Scientist: The target is an MmcQ/YjbR family DNA-binding protein from Bacteroidales.

Target sequence: MNIEDVRYYALGLGDVTEDMFAENWLSFRVGGKWFLLVWLESPEPRVAVKLPPEVGLELRERYPGVQPAYHMNKSHWNDLYLERLGDGFIREQIARSYRLVSDSLPKRGNRENGKGRT

Starting nanobody, numbered sequentially: QVQLQESGGGLVQAGGSLRLSCAASGYTLSDSVIGWYRQAPGKEREFVAAIFVDGYTNYADSVKGRFTISRDNAKNTVYLQMNSLKPEDTAVYYCAATDTVYHGTEYWGQGTQVTVSS

Predicted starting complex, target first:
């Protein structure tokens, strides 16, 4: 996957907004919260995703292409190196980050009568 | 309650210097990306500089080599040292903090006026 492929995948997850941050970062939000960050000046193509700390630790131990994110909080944010990882794996981690952040939002959009037990 | 307060603005002649401060209360800046933005009358707000959690900095091309962003975590304060000021730098300067741990939530200051006379 390249950055454009990542961008299209992220925007297709639903209720996603895209904005420039600090001029050289592309950020993706659900409910106003970051779930995917792209440093546009990275020498090697990579994207940062938010994962549970124990998941992030496990993935970093198993995959050389998963590293603690630069410039961000390293316990939750992990860099995925796009040229070192399979497309399916990258999509899975982006979707996992999206769900993690989406599930942490206030349930305002899900207030129709409390039918969604979670 | 989170508050960001800018100070240090004023009137200065071209070629002069100013140092802006952004002090936070109710919020600890050490886990935030802190940015300075500016808005001239009738123009859109534009990025000036940012300092990241690990001390990485980025600058708009128009201020590179003239402006320096820095952070003092002990004082919960961020600074913008502005040297070689030009009339084009005239604007209201805002600081903003973006939380990197939980939310990507942005907090904004009220702004401080900088006026550079020729």
């Amino acid at each position: 996957m390249n950055i454009e492929d990542v961008r299209y995948y992220a925007l297709g997850l639903g209720d996603v907004t895209e904005d420039m941050f600090a001029e050289n970062w592309l950020s993706f939000r659900v409910g106003g919260k970051w779930f995917l960050l792209v440093w546009l000046e990275s020498p090697e193509p990579r994207v940062a995703v938010k994962l549970p700390p124990e998941v992030g630790l496990e993935l970093r131990e198993r995959y050389p292409g998963v590293q603690p994110a630069y410039h961000m909080n390293k316990s939750h944010w992990n860099d995925l190196y796009l040229e070192r990882l399979g497309d399916g794996f990258i999509r899975e981690q982006i979707a996992r980050s999206y769900r993690l952040v989406s599930d942490s939002l206030p349930k305002r959009g899900n207030r129709e009568n409390g039918k969604g037990r979670t | 309650q989170v508050q960001l307060q800018e100070s240090g603005g004023g009137l200065v002649q071209a070629g002069g210097s100013l140092r802006l401060s952004c002090a936070a209360s109710g919020y600890t800046l050490s886990d935030s990306v802190i940015g300075w933005y500016r808005q001239a009358p009738g123009k859109e707000r534009e990025f000036v500089a940012a300092i990241f959690v690990d001390g990485y900095t980025n600058y708009a091309d128009s201020v590179k080599g003239r402006f320096t962003i820095s952070r003092d975590n002990a004082k919960n304060t961020v600074y913008l040292q502005m040297n070689s000021l030009k009339p084009e730098d005239t604007a209201v300067y805002y600081c903003a903090a973006t939380d990197t741990v939980y939310h990507g939530t942005e907090y904004w200051g009220q702004g401080t006026q900088v006026t550079v006379s020729s």

Colleague: Every structure and outcome here comes from a prediction, with nothing measured in a lab.

Scientist: The first round puts leucine in place of the binder's Phe52, a CDR2 residue resting against the target's Phe21, Ala22, Trp25 and His71. Would you expect that to loosen the hold?

Colleague: Yes, the predicted hold loosens. No reliable pose emerges, but leucine may fill this aromatic patch less well than a flat ring.

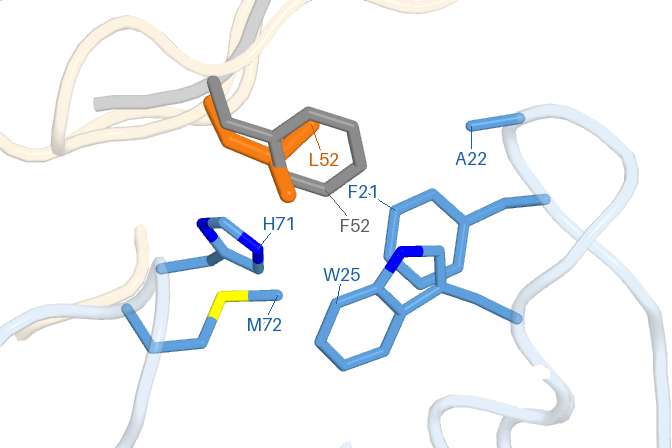
Leucine in place of Phe52 near the target's Phe21, Trp25 and His71, with the old side chain gray, the new one orange and target residues blue. These views use one predicted model apiece and draw its polar contacts as dashes; the text follows the consensus of the predictions, so the two can differ.

Scientist: Next come glutamate in place of Tyr56 in CDR2 and glutamine in place of Thr105 in CDR3. The tyrosine hydrogen-bonds to the target's Asn24 and touches Trp39 and His71, while the threonine bonds to its Lys33. Is this a stronger binder than the parent?

Colleague: No, it is predicted to be weaker. The pose is uncertain, and either mutation could be responsible.

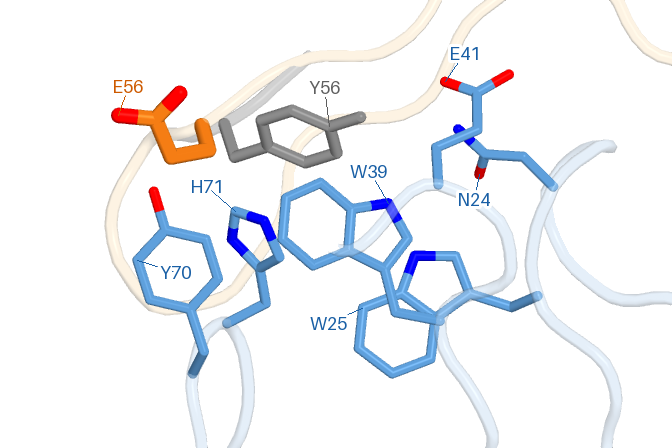
Glutamate in place of Tyr56, with the target's Asn24, Trp39 and His71.

Scientist: Take valine in place of Phe52, on that aromatic patch, with tryptophan in place of CDR3's His103, which leans on the target's Lys33. Is binding increased, decreased or unchanged?

Colleague: Sharply decreased in the prediction, again without a dependable pose. Shrinking position 52 may hurt as before, though the bulky tryptophan could contribute.

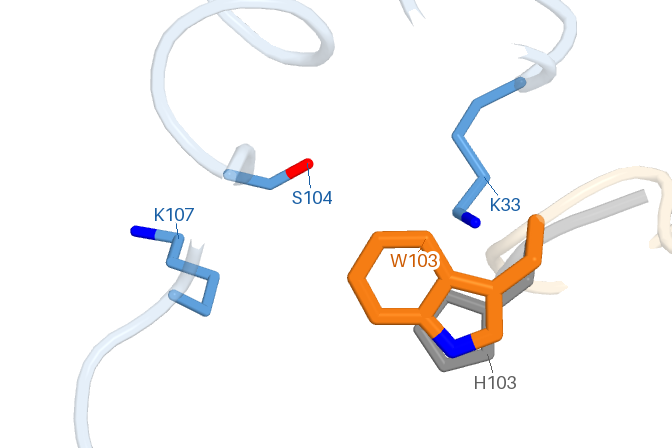
Tryptophan in place of His103, near the target's Lys33 and Ser104.

Scientist: CDR2's Asp54 hydrogen-bonds to the backbone and side chain of the target's His71. Suppose I claim that asparagine in place of Asp54 binds better. Do you agree?

Colleague: I agree: predicted binding is far better, and this becomes the parent. Asparagine bonds to the backbone of the target's Tyr70 and nestles against Tyr70 and His71. Its neutral amide can donate a hydrogen bond, unlike charged aspartate, which probably suits this loop.

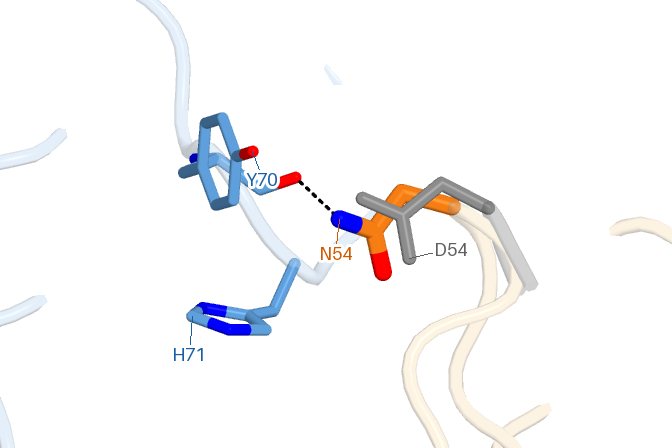
Asparagine in place of Asp54, beside the target's Tyr70 and His71.

Scientist: Now leucine in place of Tyr56, the partner of the target's Asn24, Trp39 and His71, with phenylalanine in place of Tyr102, whose backbone in CDR3 bonds to the target's Lys50. What's the effect, in brief?

Colleague: Strongly negative, as modelled. Leucine reaches only the target's Tyr70, and phenylalanine scarcely meets Lys50. The binder's Asn54 also loses its packing and Thr105 its bond, so the disturbance seems to spread.

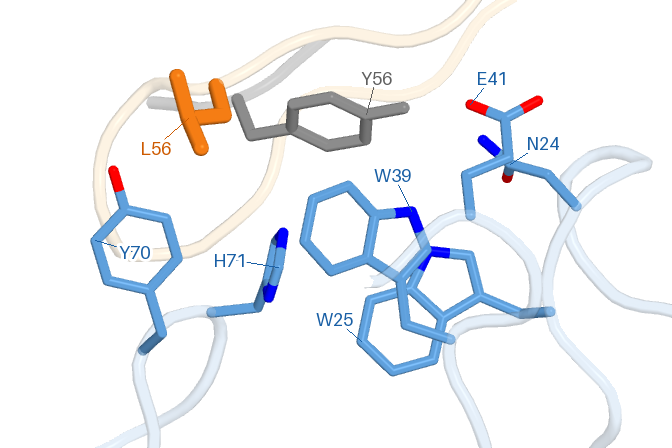
Leucine in place of Tyr56, with the target's Asn24, Trp39, Tyr70 and His71.

Scientist: In this parent, Asn54 bonds to the target's Tyr70, and His103 to its Lys33 and Ser104. Would aspartate in place of Asn54, with threonine in place of His103, loosen the hold?

Colleague: Yes, the computed hold is far looser. Aspartate contacts only the target's His71, and threonine just grazes Lys33. Undoing the earlier gain is a likely cause, although this pair cannot show it.

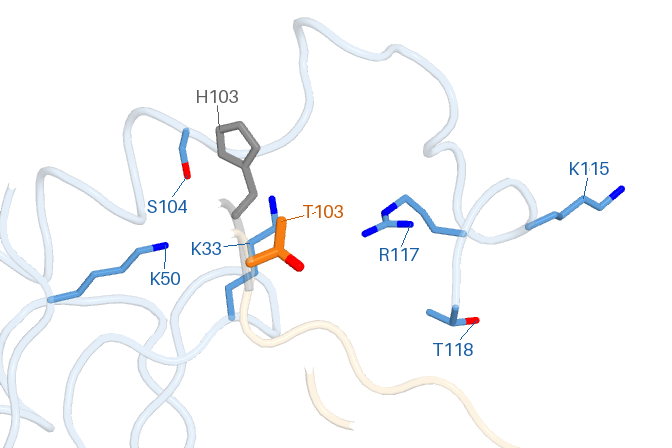
Threonine in place of His103, near the target's Lys33 and Ser104.

Scientist: CDR1's Asp31 bonds to the target's Asn73. CDR3's Thr100 touches the target's Met72 and bonds to Asn73 and Trp77. Does asparagine in place of Asp31, with phenylalanine in place of Thr100, make a stronger binder?

Colleague: No, a much weaker one by prediction. Phenylalanine lies against the target's Trp34, Met72 and Trp77, but both positions lose their hydrogen bonds and CDR2's packing shifts. The ring may be too large here.

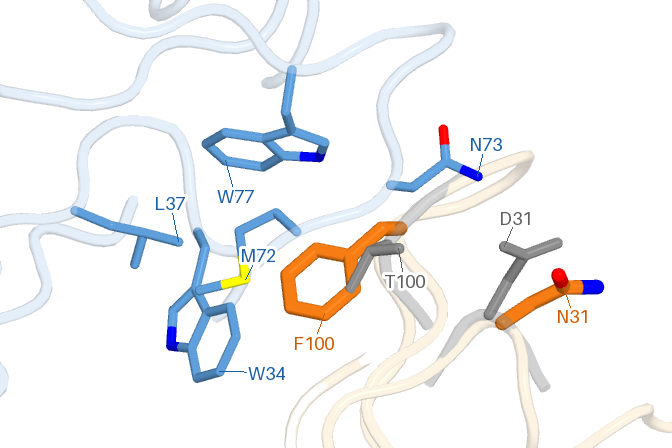
Phenylalanine in place of Thr100 and asparagine in place of Asp31, with the target's Trp34, Met72, Asn73 and Trp77.

Scientist: Pair asparagine in place of Asp31 with asparagine in place of His103 instead. The old residues bond to the target's Asn73, and to Lys33 and Ser104, respectively. How would you classify the effect?

Colleague: Predicted binding is essentially unchanged, so the parent stays. The binder's Asn31 keeps the bond to the target's Asn73, which points toward phenylalanine as the previous round's problem. Position 103 loses its bonds, suggesting they are dispensable.

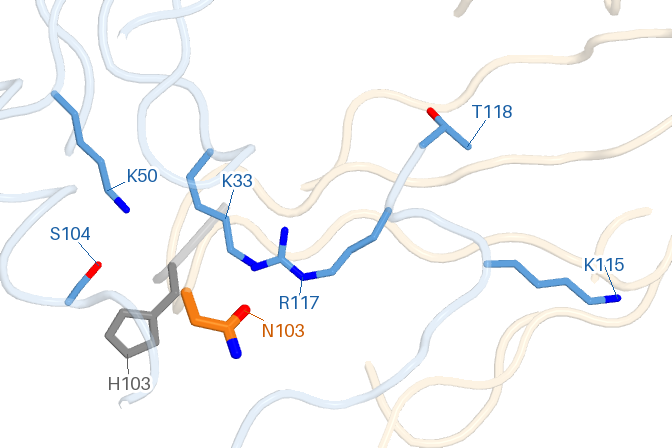
Asparagine in place of His103, near the target's Lys33 and Ser104.

Scientist: In CDR3, Thr98 sits against the target's Trp34, and Thr105 bonds to its Lys33. My claim is that valine in place of Thr98, with aspartate in place of Thr105, binds better. Agree or disagree?

Colleague: Agree, it is predicted to bind better, and both mutations carry forward. Valine offers the target's Trp34 a nonpolar surface of similar size, while aspartate forms a salt bridge with Lys33. Both make chemical sense, but their shares cannot be separated.

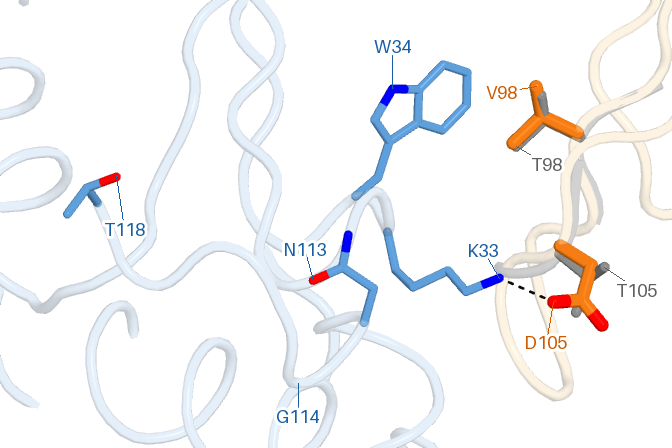
Aspartate in place of Thr105 and valine in place of Thr98, with the target's Lys33 and Trp34.

Scientist: What is the effect of aspartate in place of Asn54 alone, where the amide bonds to the backbone of the target's Tyr70?

Colleague: Strongly negative in the prediction. Aspartate bonds to the target's His71 again but abandons Tyr70. This isolates position 54 and supports the idea that it needs a neutral donor.

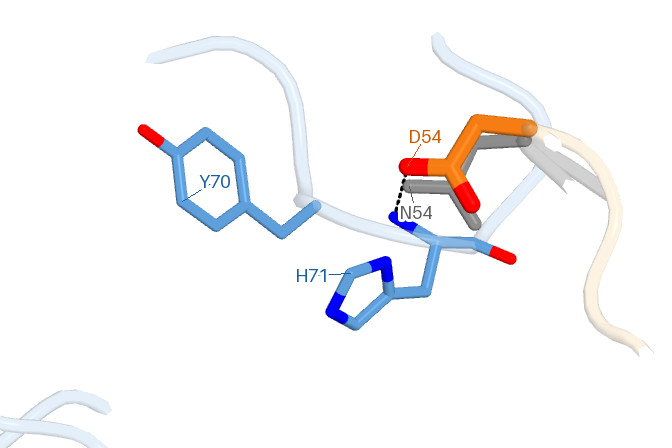
Aspartate in place of Asn54, beside the target's Tyr70 and His71.

Scientist: CDR1's Ile34 has no stable target contact, and His103 now only brushes the target's Lys33 and Ser104. Would valine in place of Ile34, with glutamate in place of His103, loosen the hold?

Colleague: No, the modelled hold tightens, making this the parent. Valine stays out of contact, while glutamate bonds through its backbone to the target's Lys33. Elsewhere, the binder's framework Tyr37 gains a bond to the backbone of the target's Phe21, and Tyr56 and Asn58 change partners. A shift in seating may help, but neither mutation can take sole credit.

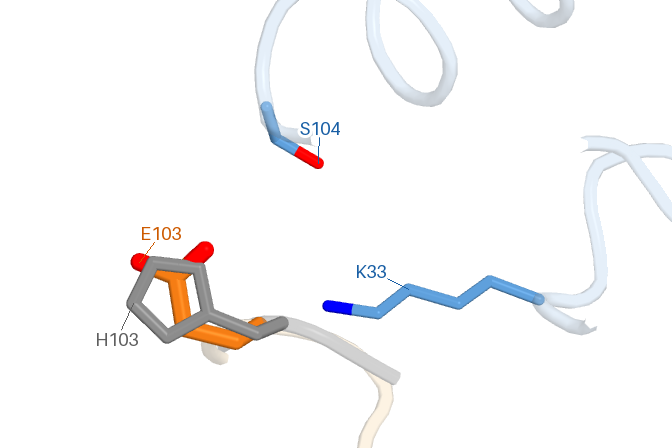
Glutamate in place of His103, with the target's Lys33 and Ser104.

Scientist: CDR2's Val53 shares a backbone hydrogen bond with the target's His71 and touches Met72. Is tyrosine in place of Val53 stronger than the parent?

Colleague: No, it is expected to bind far more weakly. Tyrosine keeps those contacts and reaches the target's Asn73, but the binder's Asp31 loses its bond there. The ring may crowd it out.

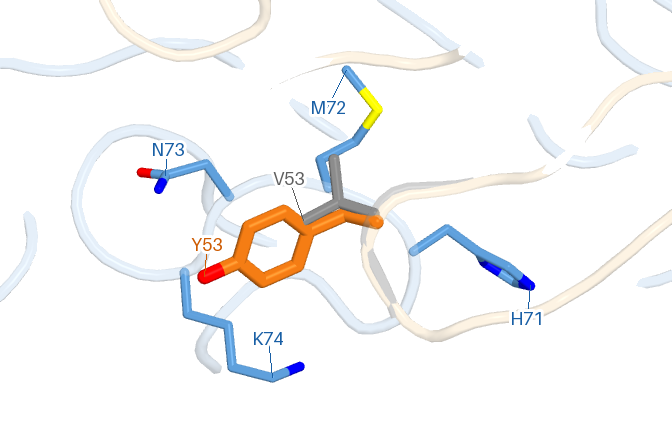
Tyrosine in place of Val53, with the target's His71, Met72 and Asn73.

Scientist: Tyr102 bonds through its backbone to the target's Lys50. With aspartate in place of Tyr102, is binding increased, decreased or unchanged?

Colleague: About unchanged, as computed, and the parent stays. The backbone bond survives, so the ring appears unnecessary.

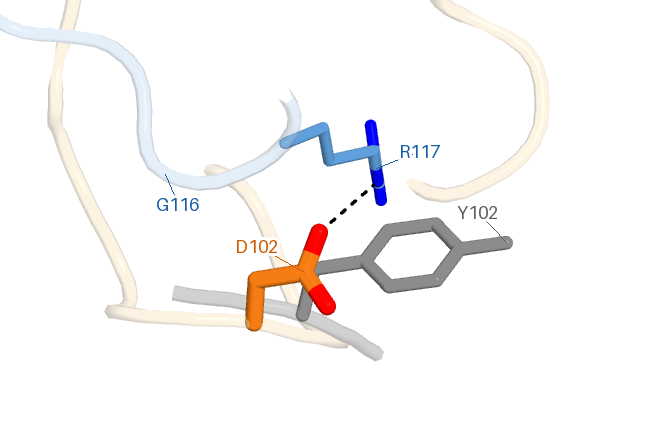
Aspartate in place of Tyr102, near the target's Gly116 and Arg117.

Scientist: Consider arginine in place of that Tyr102, with isoleucine in place of CDR3's Gly104, which skims the target's Lys33 and Lys50. If I say this binds better, do you agree?

Colleague: I disagree; predicted binding is worse. Both new residues make little contact. The binder's Glu103 gains a salt bridge with the target's Lys50, but the backbone bonds from positions 102 and 103 disappear. Positive charge near lysines, or lost glycine flexibility, could be responsible.

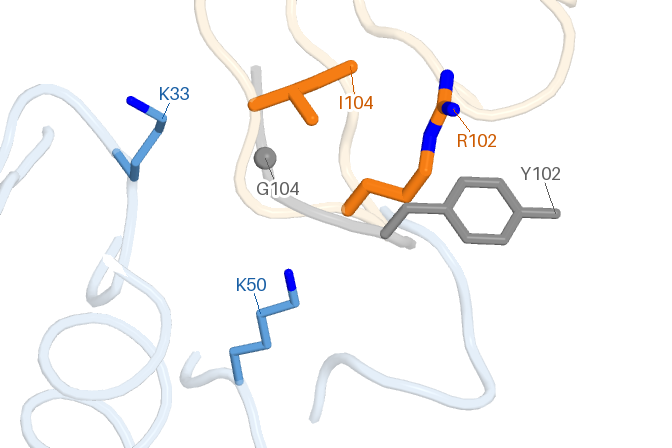
Arginine in place of Tyr102 and isoleucine in place of Gly104, with the target's Lys33 and Lys50.

Scientist: CDR2's Asn58 rests on the target's Glu23 and bonds to its backbone. What's the effect of tyrosine in place of Asn58?

Colleague: Very negative, by prediction. Tyrosine settles against the target's Ala22 and Asn24 without that bond. The binder's Tyr37 loses its bond and Tyr56 leaves the target's Trp25, suggesting that the added bulk unseats this edge.

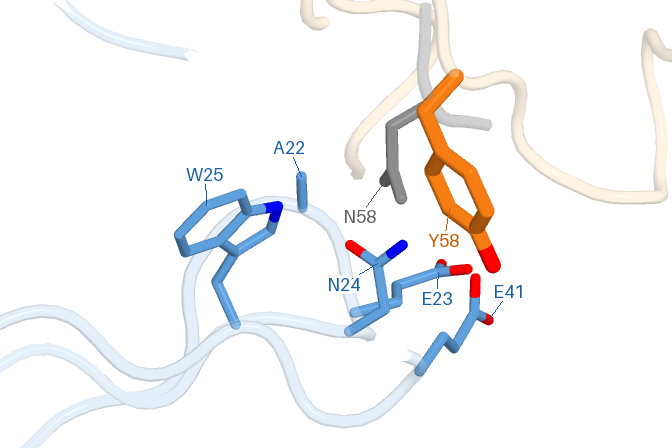
Tyrosine in place of Asn58, near the target's Ala22, Glu23 and Asn24.

Scientist: Asn54 bonds to the target's Tyr70, and Tyr56 lies against its Trp25 and His71. Would aspartate in place of Asn54, with glycine in place of Tyr56, loosen the hold?

Colleague: Yes, greatly, in the model. Aspartate again drops the target's Tyr70, and glycine hardly reaches His71. Aspartate alone is already costly, so glycine's share is unclear.

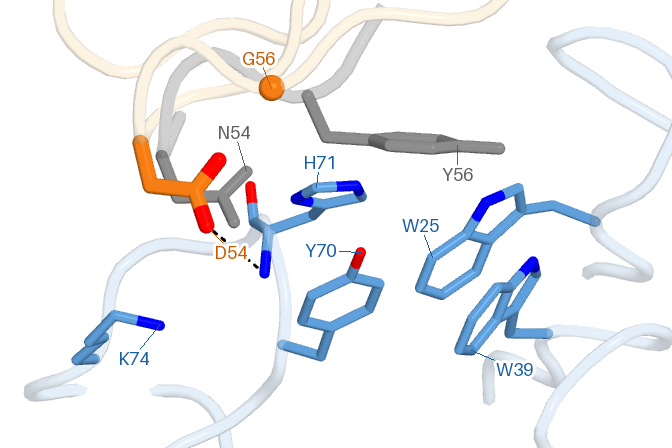
Aspartate in place of Asn54 and glycine in place of Tyr56, with the target's Trp25, Tyr70 and His71.

Scientist: Does arginine in place of Tyr56, at that same contact with the target's Trp25 and His71, give a stronger binder?

Colleague: No, it is predicted to be weaker. Arginine bonds to the target's Tyr70 and keeps His71 but leaves Trp25, while the binder's Tyr37 and Asn58 lose their current bonds. An aromatic ring seems to seat this region better.

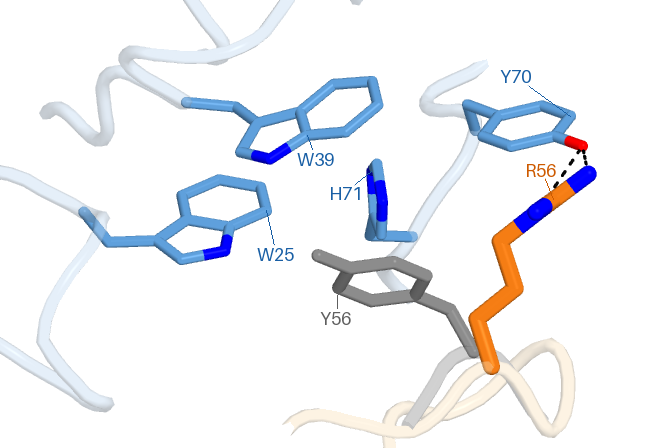
Arginine in place of Tyr56, with the target's Trp25, Tyr70 and His71.

Scientist: Take tyrosine in place of Asn58, which bonds to the target's Glu23, with isoleucine in place of Val98, which touches its Trp34. How do you classify that?

Colleague: Predicted binding is decreased, so the parent stays. Isoleucine keeps the target's Trp34, and tyrosine bonds to His71, but the binder's Tyr37 bond is lost again. The contacts don't clearly explain why the drop is milder than with tyrosine alone.

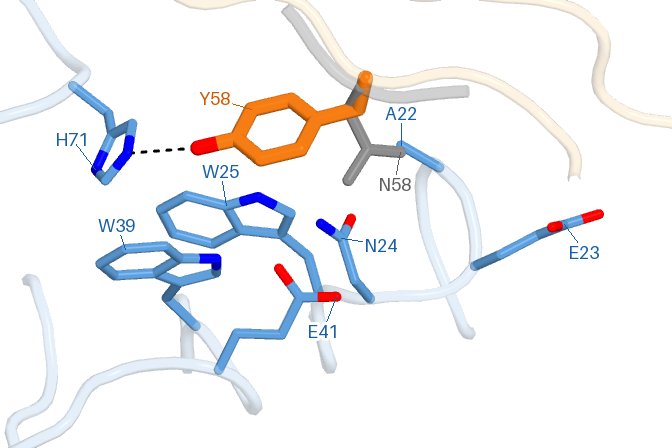
Tyrosine in place of Asn58, near the target's Glu23, Asn24 and His71.

Scientist: Which design is best overall?

Colleague: The current parent, carrying Val34, Asn54, Val98, Glu103 and Asp105. It is predicted to bind far better than the start, with a confidently modelled interface.

Final sequence: QVQLQESGGGLVQAGGSLRLSCAASGYTLSDSVVGWYRQAPGKEREFVAAIFVNGYTNYADSVKGRFTISRDNAKNTVYLQMNSLKPEDTAVYYCAAVDTVYEGDEYWGQGTQVTVSS

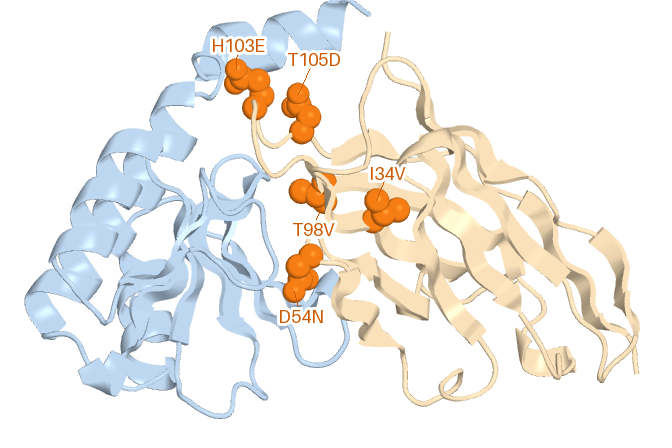
The final complex, with the target pale blue, the binder pale orange and side chains that differ from the start as orange spheres.

Scientist: So what does this target want from a binder?

Colleague: The predictions favor aromatic rings at binder positions 52 and 56, against the target's Trp25 and His71. The clearest preference is asparagine at 54, bonding to the backbone of the target's Tyr70. Compact residues suit the binder's Val53 and Asn58 positions, and probably Thr100.

In CDR3, the favored design sets valine at 98 against the target's Trp34, with Asp105 and Glu106 forming salt bridges to the target's Lys33 and Arg29. Binder positions 102 and 103 bond through their backbones and tolerate some variety.

The predictions discourage aspartate at 54, smaller side chains at 52, and bulky rings at 53, 58 and probably 100. A new contact seems worth little when it displaces neighboring hydrogen bonds.